# Editing a minibinder against D-ribose pyranase

The target was D-ribose pyranase, an enzyme that interconverts the ring forms of ribose. The binding site consisted mainly of a loop and neighboring helical surfaces.

Target sequence: MKRTALLHADLSRAIAALGHGDMIVIGDAGLPIPPGPLRIDLAVTPGLPAVADVLAAVLSEMQVERALVATEAVERAGGALPGWAGALPVAPQTLSHEEFKRLTRDARAVVRTGECTPYANVILCAGVTF

Starting binder, 74 residues: SEELEREIMELARELPLDEERIREILAELRRYRDEEGSERAEEQYRASLEWLLAMMRRYRERRREEEAYAEAHN

Folding the sequences together gives this model.
């Protein structure tokens, strides 16, 4: 059983346990984490770790078929893909930040980062794992 | 490894980071390693330290870029 070098063993275990269509959320420092999902807090200080760095680490372990970001994140980035989302293997779909927060309740895990950029949150939907 | 943890702490002192928080994270990583007690747990521990160090180095780089931008616009 091989695992990538994530800061938290619980995240690696959560990723390994994903079924097709299960969700992992990676959020900025301010994203509320509802009861239900496994809470994985990686934040060290404001700005550390950056959401982009955590995203890259998760993508190294996870097959992602679909990604969702808040409409507000795209608007803040001028209508384009936000820079922190550049590693995504698929073009993300958008939904309002309020709808994003509602879907977060159904995630298997929610990872908190130190990211300070508003709306720097992403839902990753698991694809088929070999 | 003791060397990677030393580098992490040295960098933590150089940055505006809470050293106590860094020590808590390191202690947690050691606890996970010790609870599993396997060769795989040792490998994961080392890899987690390398990841943390890499993230701290990127954080330092971003701060340097922000400082350079601020100076250029004064």
């Amino acid at each position: 059983m091989k695992r990538t070098a994530l800061l938290h063993a619980d995240l690696s275990r959560a990723i390994a346990a994903l079924g097709h269509g299960d969700m992992i959320v990676i959020g900025d420092a301010g994203l509320p984490i509802p009861p239900g999902p496994l809470r994985i807090d990686l934040a060290v200080t404001p700005g550390l770790p950056a959401v982009a760095d955590v995203l890259a680490a998760v993508l190294s372990e996870m097959q992602v078929e679909r990604a969702l970001v808040a409409t507000e994140a795209v608007e803040r980035a001028g209508g384009a893909l936000p820079g922190w989302a550049g590693a995504l293997p698929v073009a993300p779909q958008t939904l309002s930040h309020e709808e994003f927060k509602r879907l977060t309740r159904d995630a298997r895990a929610v990872v908190r980062t130190g990211e300070c950029t508003p709306y720097a949150n992403v839902i990753l939907c698991a694809g088929v794992t070999f | 490894s003791e060397e990677l943890e030393r580098e992490i702490m040295e960098l933590a002192r150089e940055l505006p980071l809470d050293e106590e928080r860094i020590r808590e994270i390191l202690a947690e990583l050691r606890r996970y390693r010790d609870e599993e007690g396997s060769e795989r747990a040792e490998e994961q521990y080392r890899a987690s330290l390398e990841w943390l160090l890499a993230m701290m180095r990127r954080y330092r780089e971003r701060r340097r870029e922000e400082e350079a931008y601020a100076e250029a616009h004064n």

On the target, the site took in L6 to A9 and S12, the strand residue D41, the loop from L42 to A50, and the helix bearing D53, V54, A57 and E61. None of these binders was made or assayed; structures and outcomes alike were computed. Each step edited the best design so far, called the parent, which only an improvement replaced.

1. R62I removed a helix 3 arginine that hydrogen-bonded to the target's G47 backbone and formed a salt bridge with its D53. The variant was predicted to bind more loosely. No reliable pose emerged, perhaps because isoleucine can make neither polar interaction.

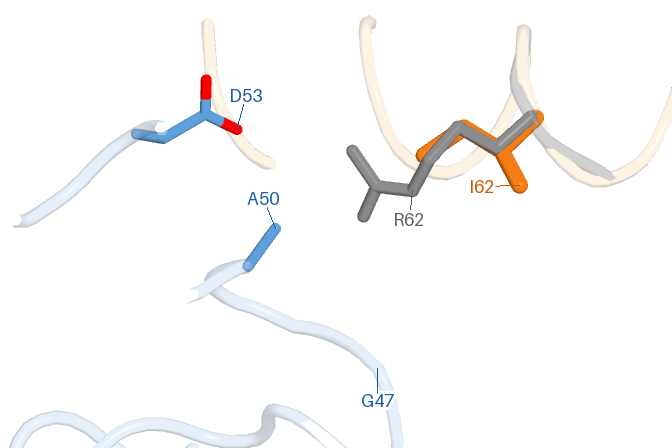
R62I overlaid on the parent's pose, with the old side chain gray, the new one orange and target G47, A50 and D53 blue. Dashes in these pictures mark polar contacts in a single prediction; the discussion ignores those that don't recur across predictions.

2. W51Q replaced a helix 3 tryptophan lying against target A5, L7, P49, D53, V54 and A57. Predicted binding stayed about level, and the parent was kept. Glutamine hydrogen-bonded to the backbone of target A5 and L7 and touched L6, which may have offset the lost ring.

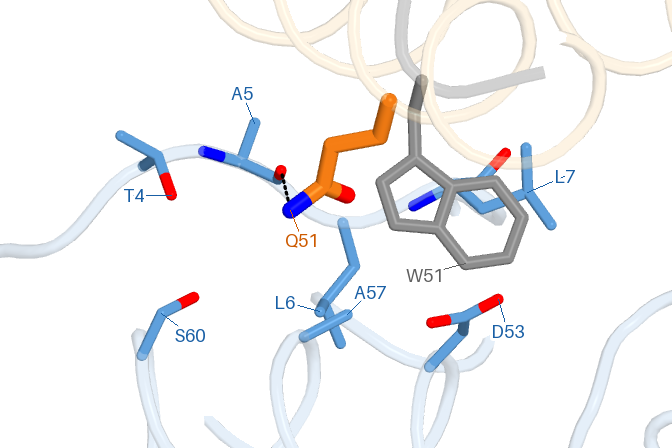
W51Q among target A5, L6, L7, D53 and A57.

3. R21I and R62L came together. In helix 2, R21 had hydrogen-bonded to the target's A43 backbone and touched V44, while R62 had held target G47 and D53. The pair likely disfavored complex formation. The binder's placement became uncertain, and either loss of polar contacts could have been responsible.

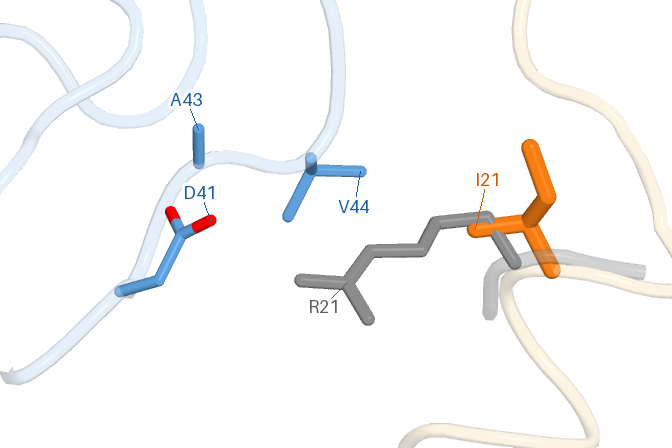
R21I overlaid on the parent's pose near target D41, A43 and V44.

4. R62F put an aromatic ring where arginine had reached target G47 and D53. When it was modeled, the complex was destabilized. No dependable pose was found, suggesting, as with isoleucine and leucine, that hydrophobic bulk could not replace a charged hydrogen-bond donor.

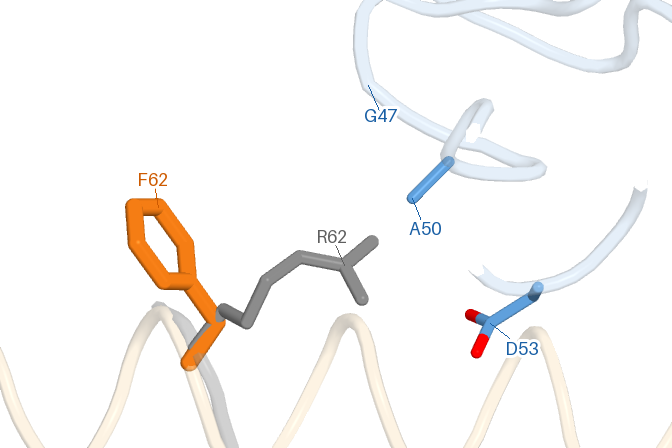
R62F overlaid on the parent's pose beside target G47, A50 and D53.

5. S48V removed a helix 3 hydroxyl that hydrogen-bonded to the backbone of target L6. With valine in place, the binder was expected to hold more loosely. Its contacts could not be assigned; the missing hydroxyl or valine's branching, which suits helices poorly, may have mattered.

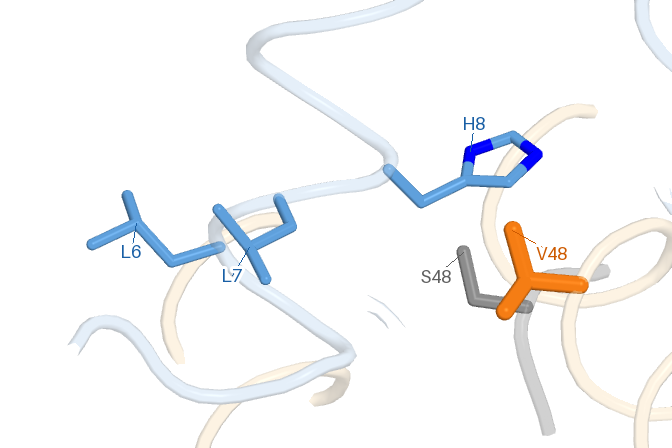
S48V beside target L6, L7 and H8.

6. I22G and E28I altered helix 2, where I22 had rested on target V44 and E28 had hydrogen-bonded to target H8. Computed binding dropped. The pose was unresolved, and the possible costs of a flexible glycine and a lost hydrogen bond could not be separated.

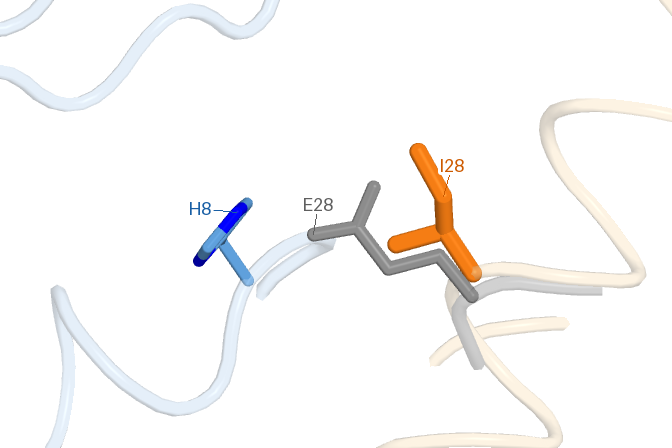
E28I overlaid on the parent's pose near target H8.

7. M55A shortened a helix 3 methionine that lay against target D53. The edit likely favored complex formation by a large margin, and the variant became the parent. Alanine only grazed target L48 and D53, while the binder's M56 took over from its L17 in contacting L48. Removing bulk beside a charged aspartate may have let the helix seat better.

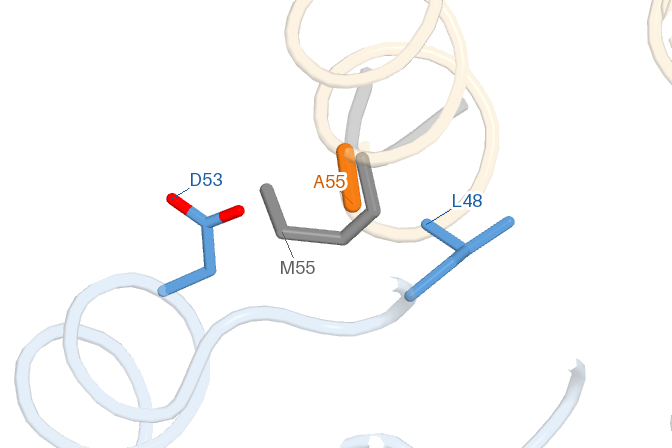
M55A beside target L48 and D53.

8. Q44I and M56F changed helix 3, where Q44 now only brushed target H8, A9 and S12, and M56 rested on target L48. In the model, the complex was greatly destabilized. No trustworthy pose remained. A rigid ring may have fitted L48 poorly, although neither edit was tried alone.

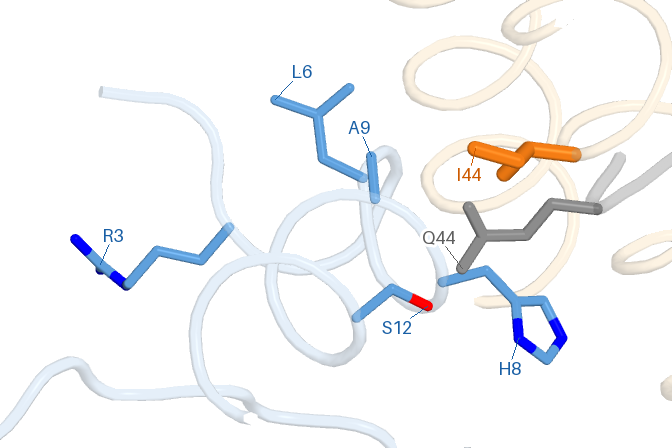
Q44I near target L6, H8, A9 and S12.

9. Q44M replaced the same glutamine at the edge of target H8, A9 and S12. The variant was predicted to bind much as before and was not kept. Methionine met target L6, as did the binder's L29, Y32 and S48, but the added contacts brought no clear gain.

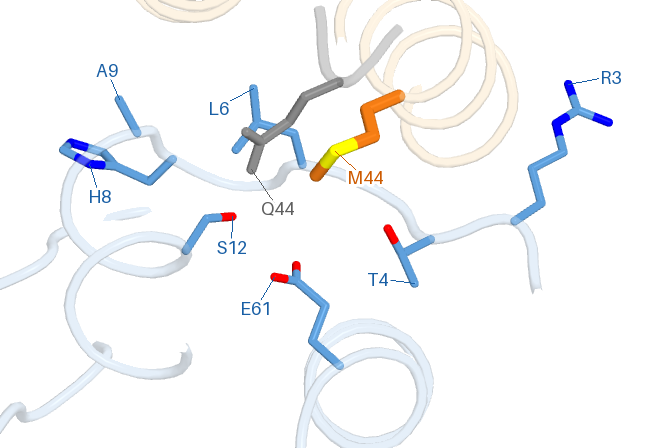
Q44M near target L6, H8, A9 and S12.

10. Q44L exchanged that glutamine, with its light touch on target H8, A9 and S12, for leucine. Predicted binding stayed roughly level, leaving the parent in place. Leucine found no lasting contact, suggesting that this position contributed little.

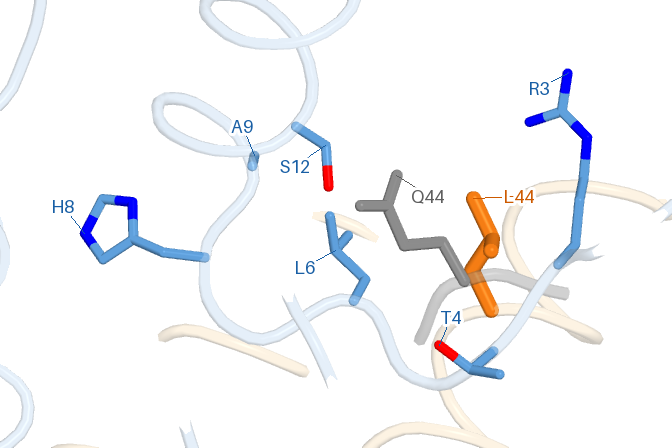
Q44L near target L6, H8, A9 and S12.

11. I25V and Y59A trimmed a helix 2 isoleucine that skimmed target L42 and V44 and a helix 3 tyrosine that covered target T45, G47 and L48. Together they likely disfavored complex formation strongly. The binder could not be placed reliably. Losing the ring was the larger chemical change, but its effect was not isolated.

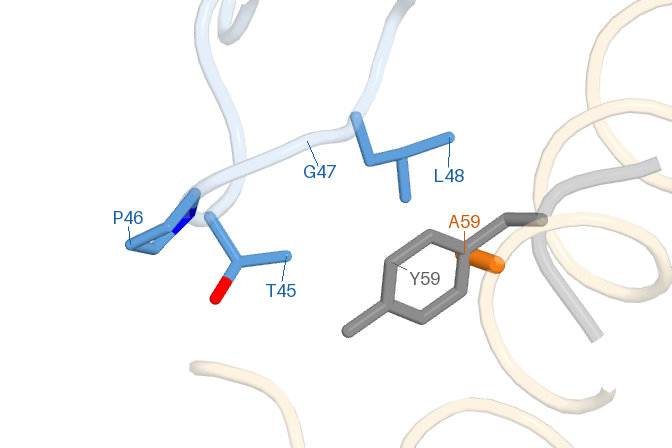
Y59A beside target T45, P46, G47 and L48.

12. Y59I changed only the tyrosine over target T45, G47 and L48. When this edit was modeled, the complex was severely destabilized. The pose was again uncertain, consistent with this loop needing a broad, flat partner that neither isoleucine nor alanine supplied.

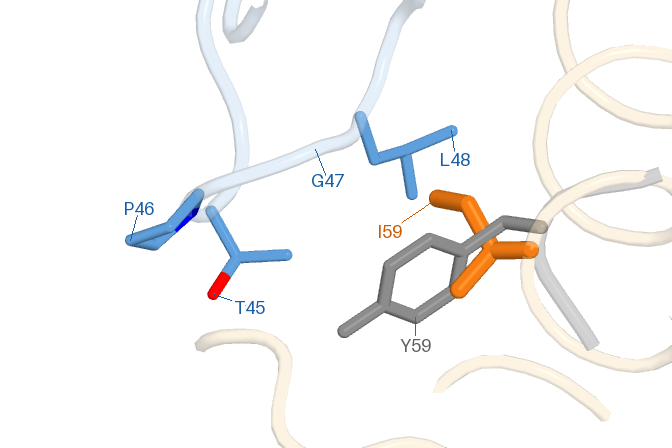
Y59I overlaid on the parent's pose along target T45 to L48.

13. R58I removed a helix 3 arginine that formed a salt bridge with target D53. The resulting binder was expected to bind far more loosely. It had no well-defined pose, plausibly because the aspartate had lost a charge partner.

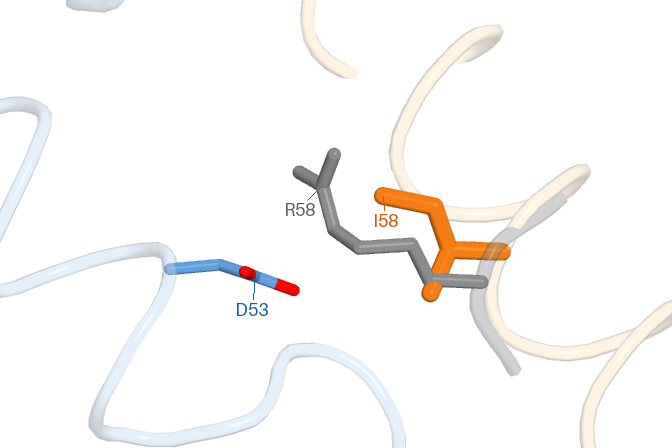
R58I beside target D53.

14. A47Q and W51H were made together in helix 3. A47 had grazed target T4, while W51 had lain among target A5, L7, P49, D53, V54 and A57 and hydrogen-bonded to the D53 backbone. Computed binding dropped sharply. No convincing pose emerged; a smaller ring, crowding by glutamine or both could have been the cause.

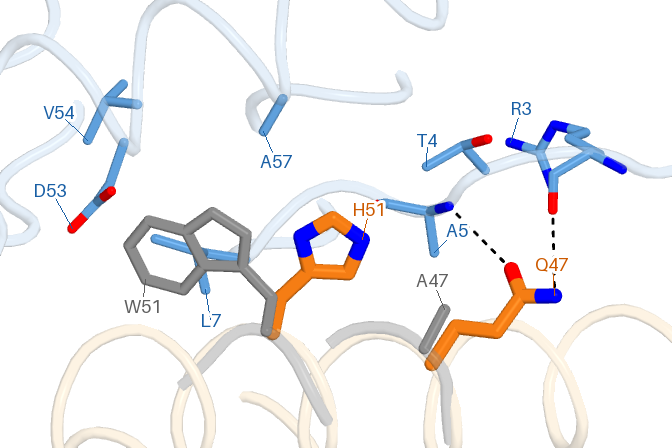
W51H and A47Q near target T4, A5, L7, D53, V54 and A57.

15. W51Y alone replaced that tryptophan, with its broad packing and its bond to the target's D53 backbone. The edit likely weighed heavily against complex formation. New contacts could not be established. Since glutamine had been tolerated in the starting design, size alone was an unlikely explanation; hydrogen-bond geometry or the changed parent may have mattered.

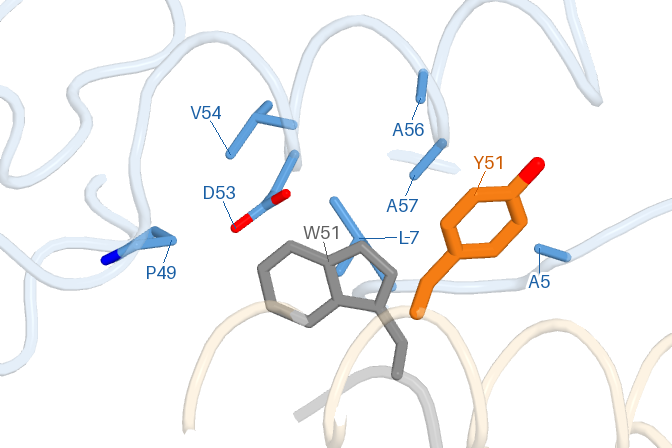
W51Y among target L7, P49, D53, V54 and A57.

16. R21E reversed the charge of an arginine that now formed a salt bridge with target D41, hydrogen-bonded to the D41 and A43 backbones and touched V44. The modeled complex was destabilized. Glutamate barely reached V44, and the binder's I22 lost that residue too, although its L17 regained target L48. Lost hydrogen bonds and repulsion from D41 probably contributed.

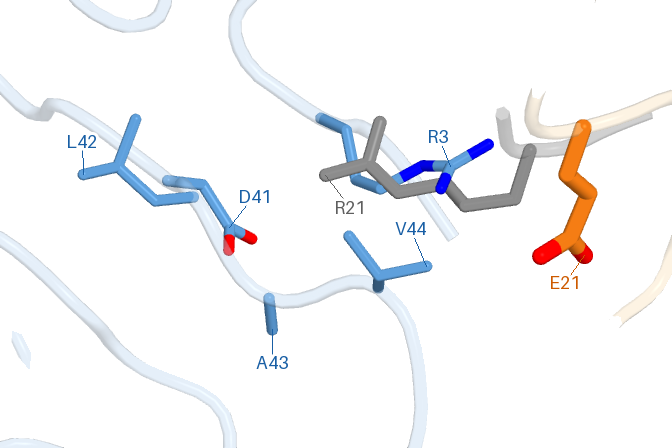
R21E near target D41, L42, A43 and V44.

17. R58Q put a neutral amide in place of the arginine paired with target D53. This variant was predicted to bind much more loosely. Its placement was unresolved, as with isoleucine, suggesting that polarity could not stand in for arginine's charge and reach.

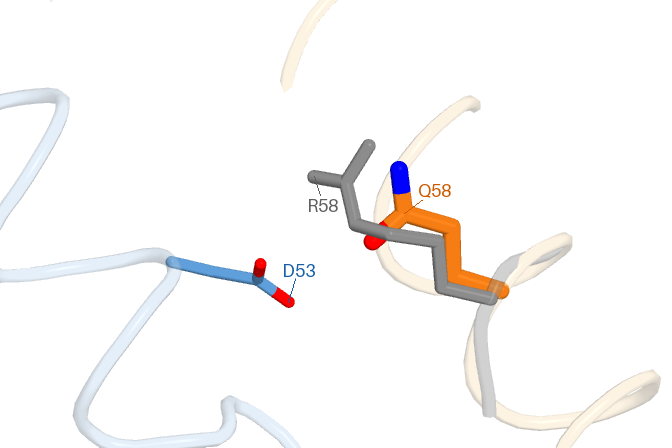
R58Q beside target D53.

18. I25L reshaped the side chain that skimmed target L42 and V44. Predicted binding rose, and the variant became the parent. Leucine touched target D41, L42 and V44 only lightly, so contacts explained little; its greater preference for helices may have helped.

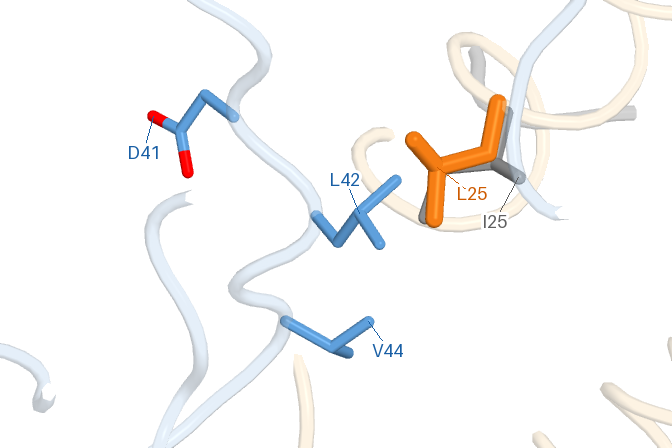
I25L near target D41, L42 and V44.

19. P16E and R63K replaced a loop proline that brushed target T45 and a helix 3 arginine with no persistent target contact. The pair likely favored complex formation and was carried forward. Neither new residue engaged the target steadily, so the contacts did not explain the gain, and neither edit could be credited alone.

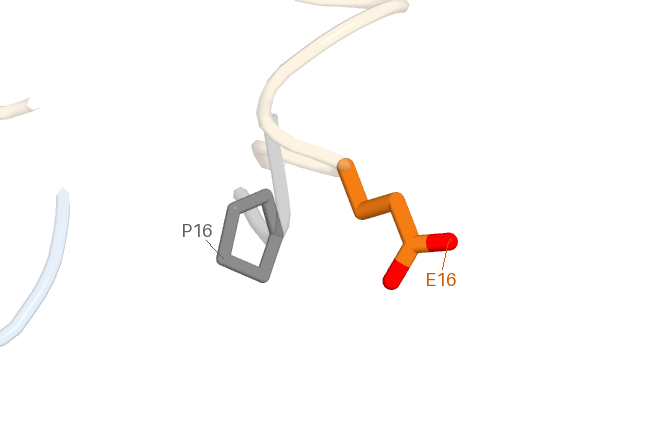
P16E, with no target residue close enough to be drawn.

The best design carried M55A, I25L, P16E and R63K. It was predicted to bind far better than the starting design, and its interface was modeled with confidence.

Final sequence: SEELEREIMELARELELDEERIRELLAELRRYRDEEGSERAEEQYRASLEWLLAAMRRYRERKREEEAYAEAHN

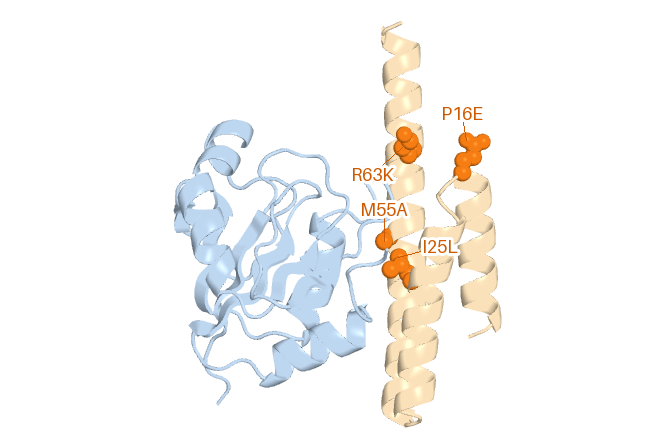
The final complex, with the target pale blue, the binder pale orange and the side chains changed from the start as orange spheres.

Against this target, the predictions favored arginines at binder positions 21, 58 and 62, facing target D41, D53 and the G47 backbone respectively. They also favored tyrosine at 59 across the target's T45 to L48 loop, and tryptophan at 51 between its L7, P49 and V54, although glutamine served about as well there in the starting design. The binder's L17, I22 and M56 supplied further nonpolar packing along the loop, while its L29 and Y32 covered target L6.

Beside these anchors, the models preferred a small alanine at 55 and leucine at 25, and showed no benefit from hydrophobic residues at 44. The changes they argued against were neutralizing or reversing the interface arginines, removing the ring at 59, placing tyrosine at 51 and exchanging the serine at 48 for valine.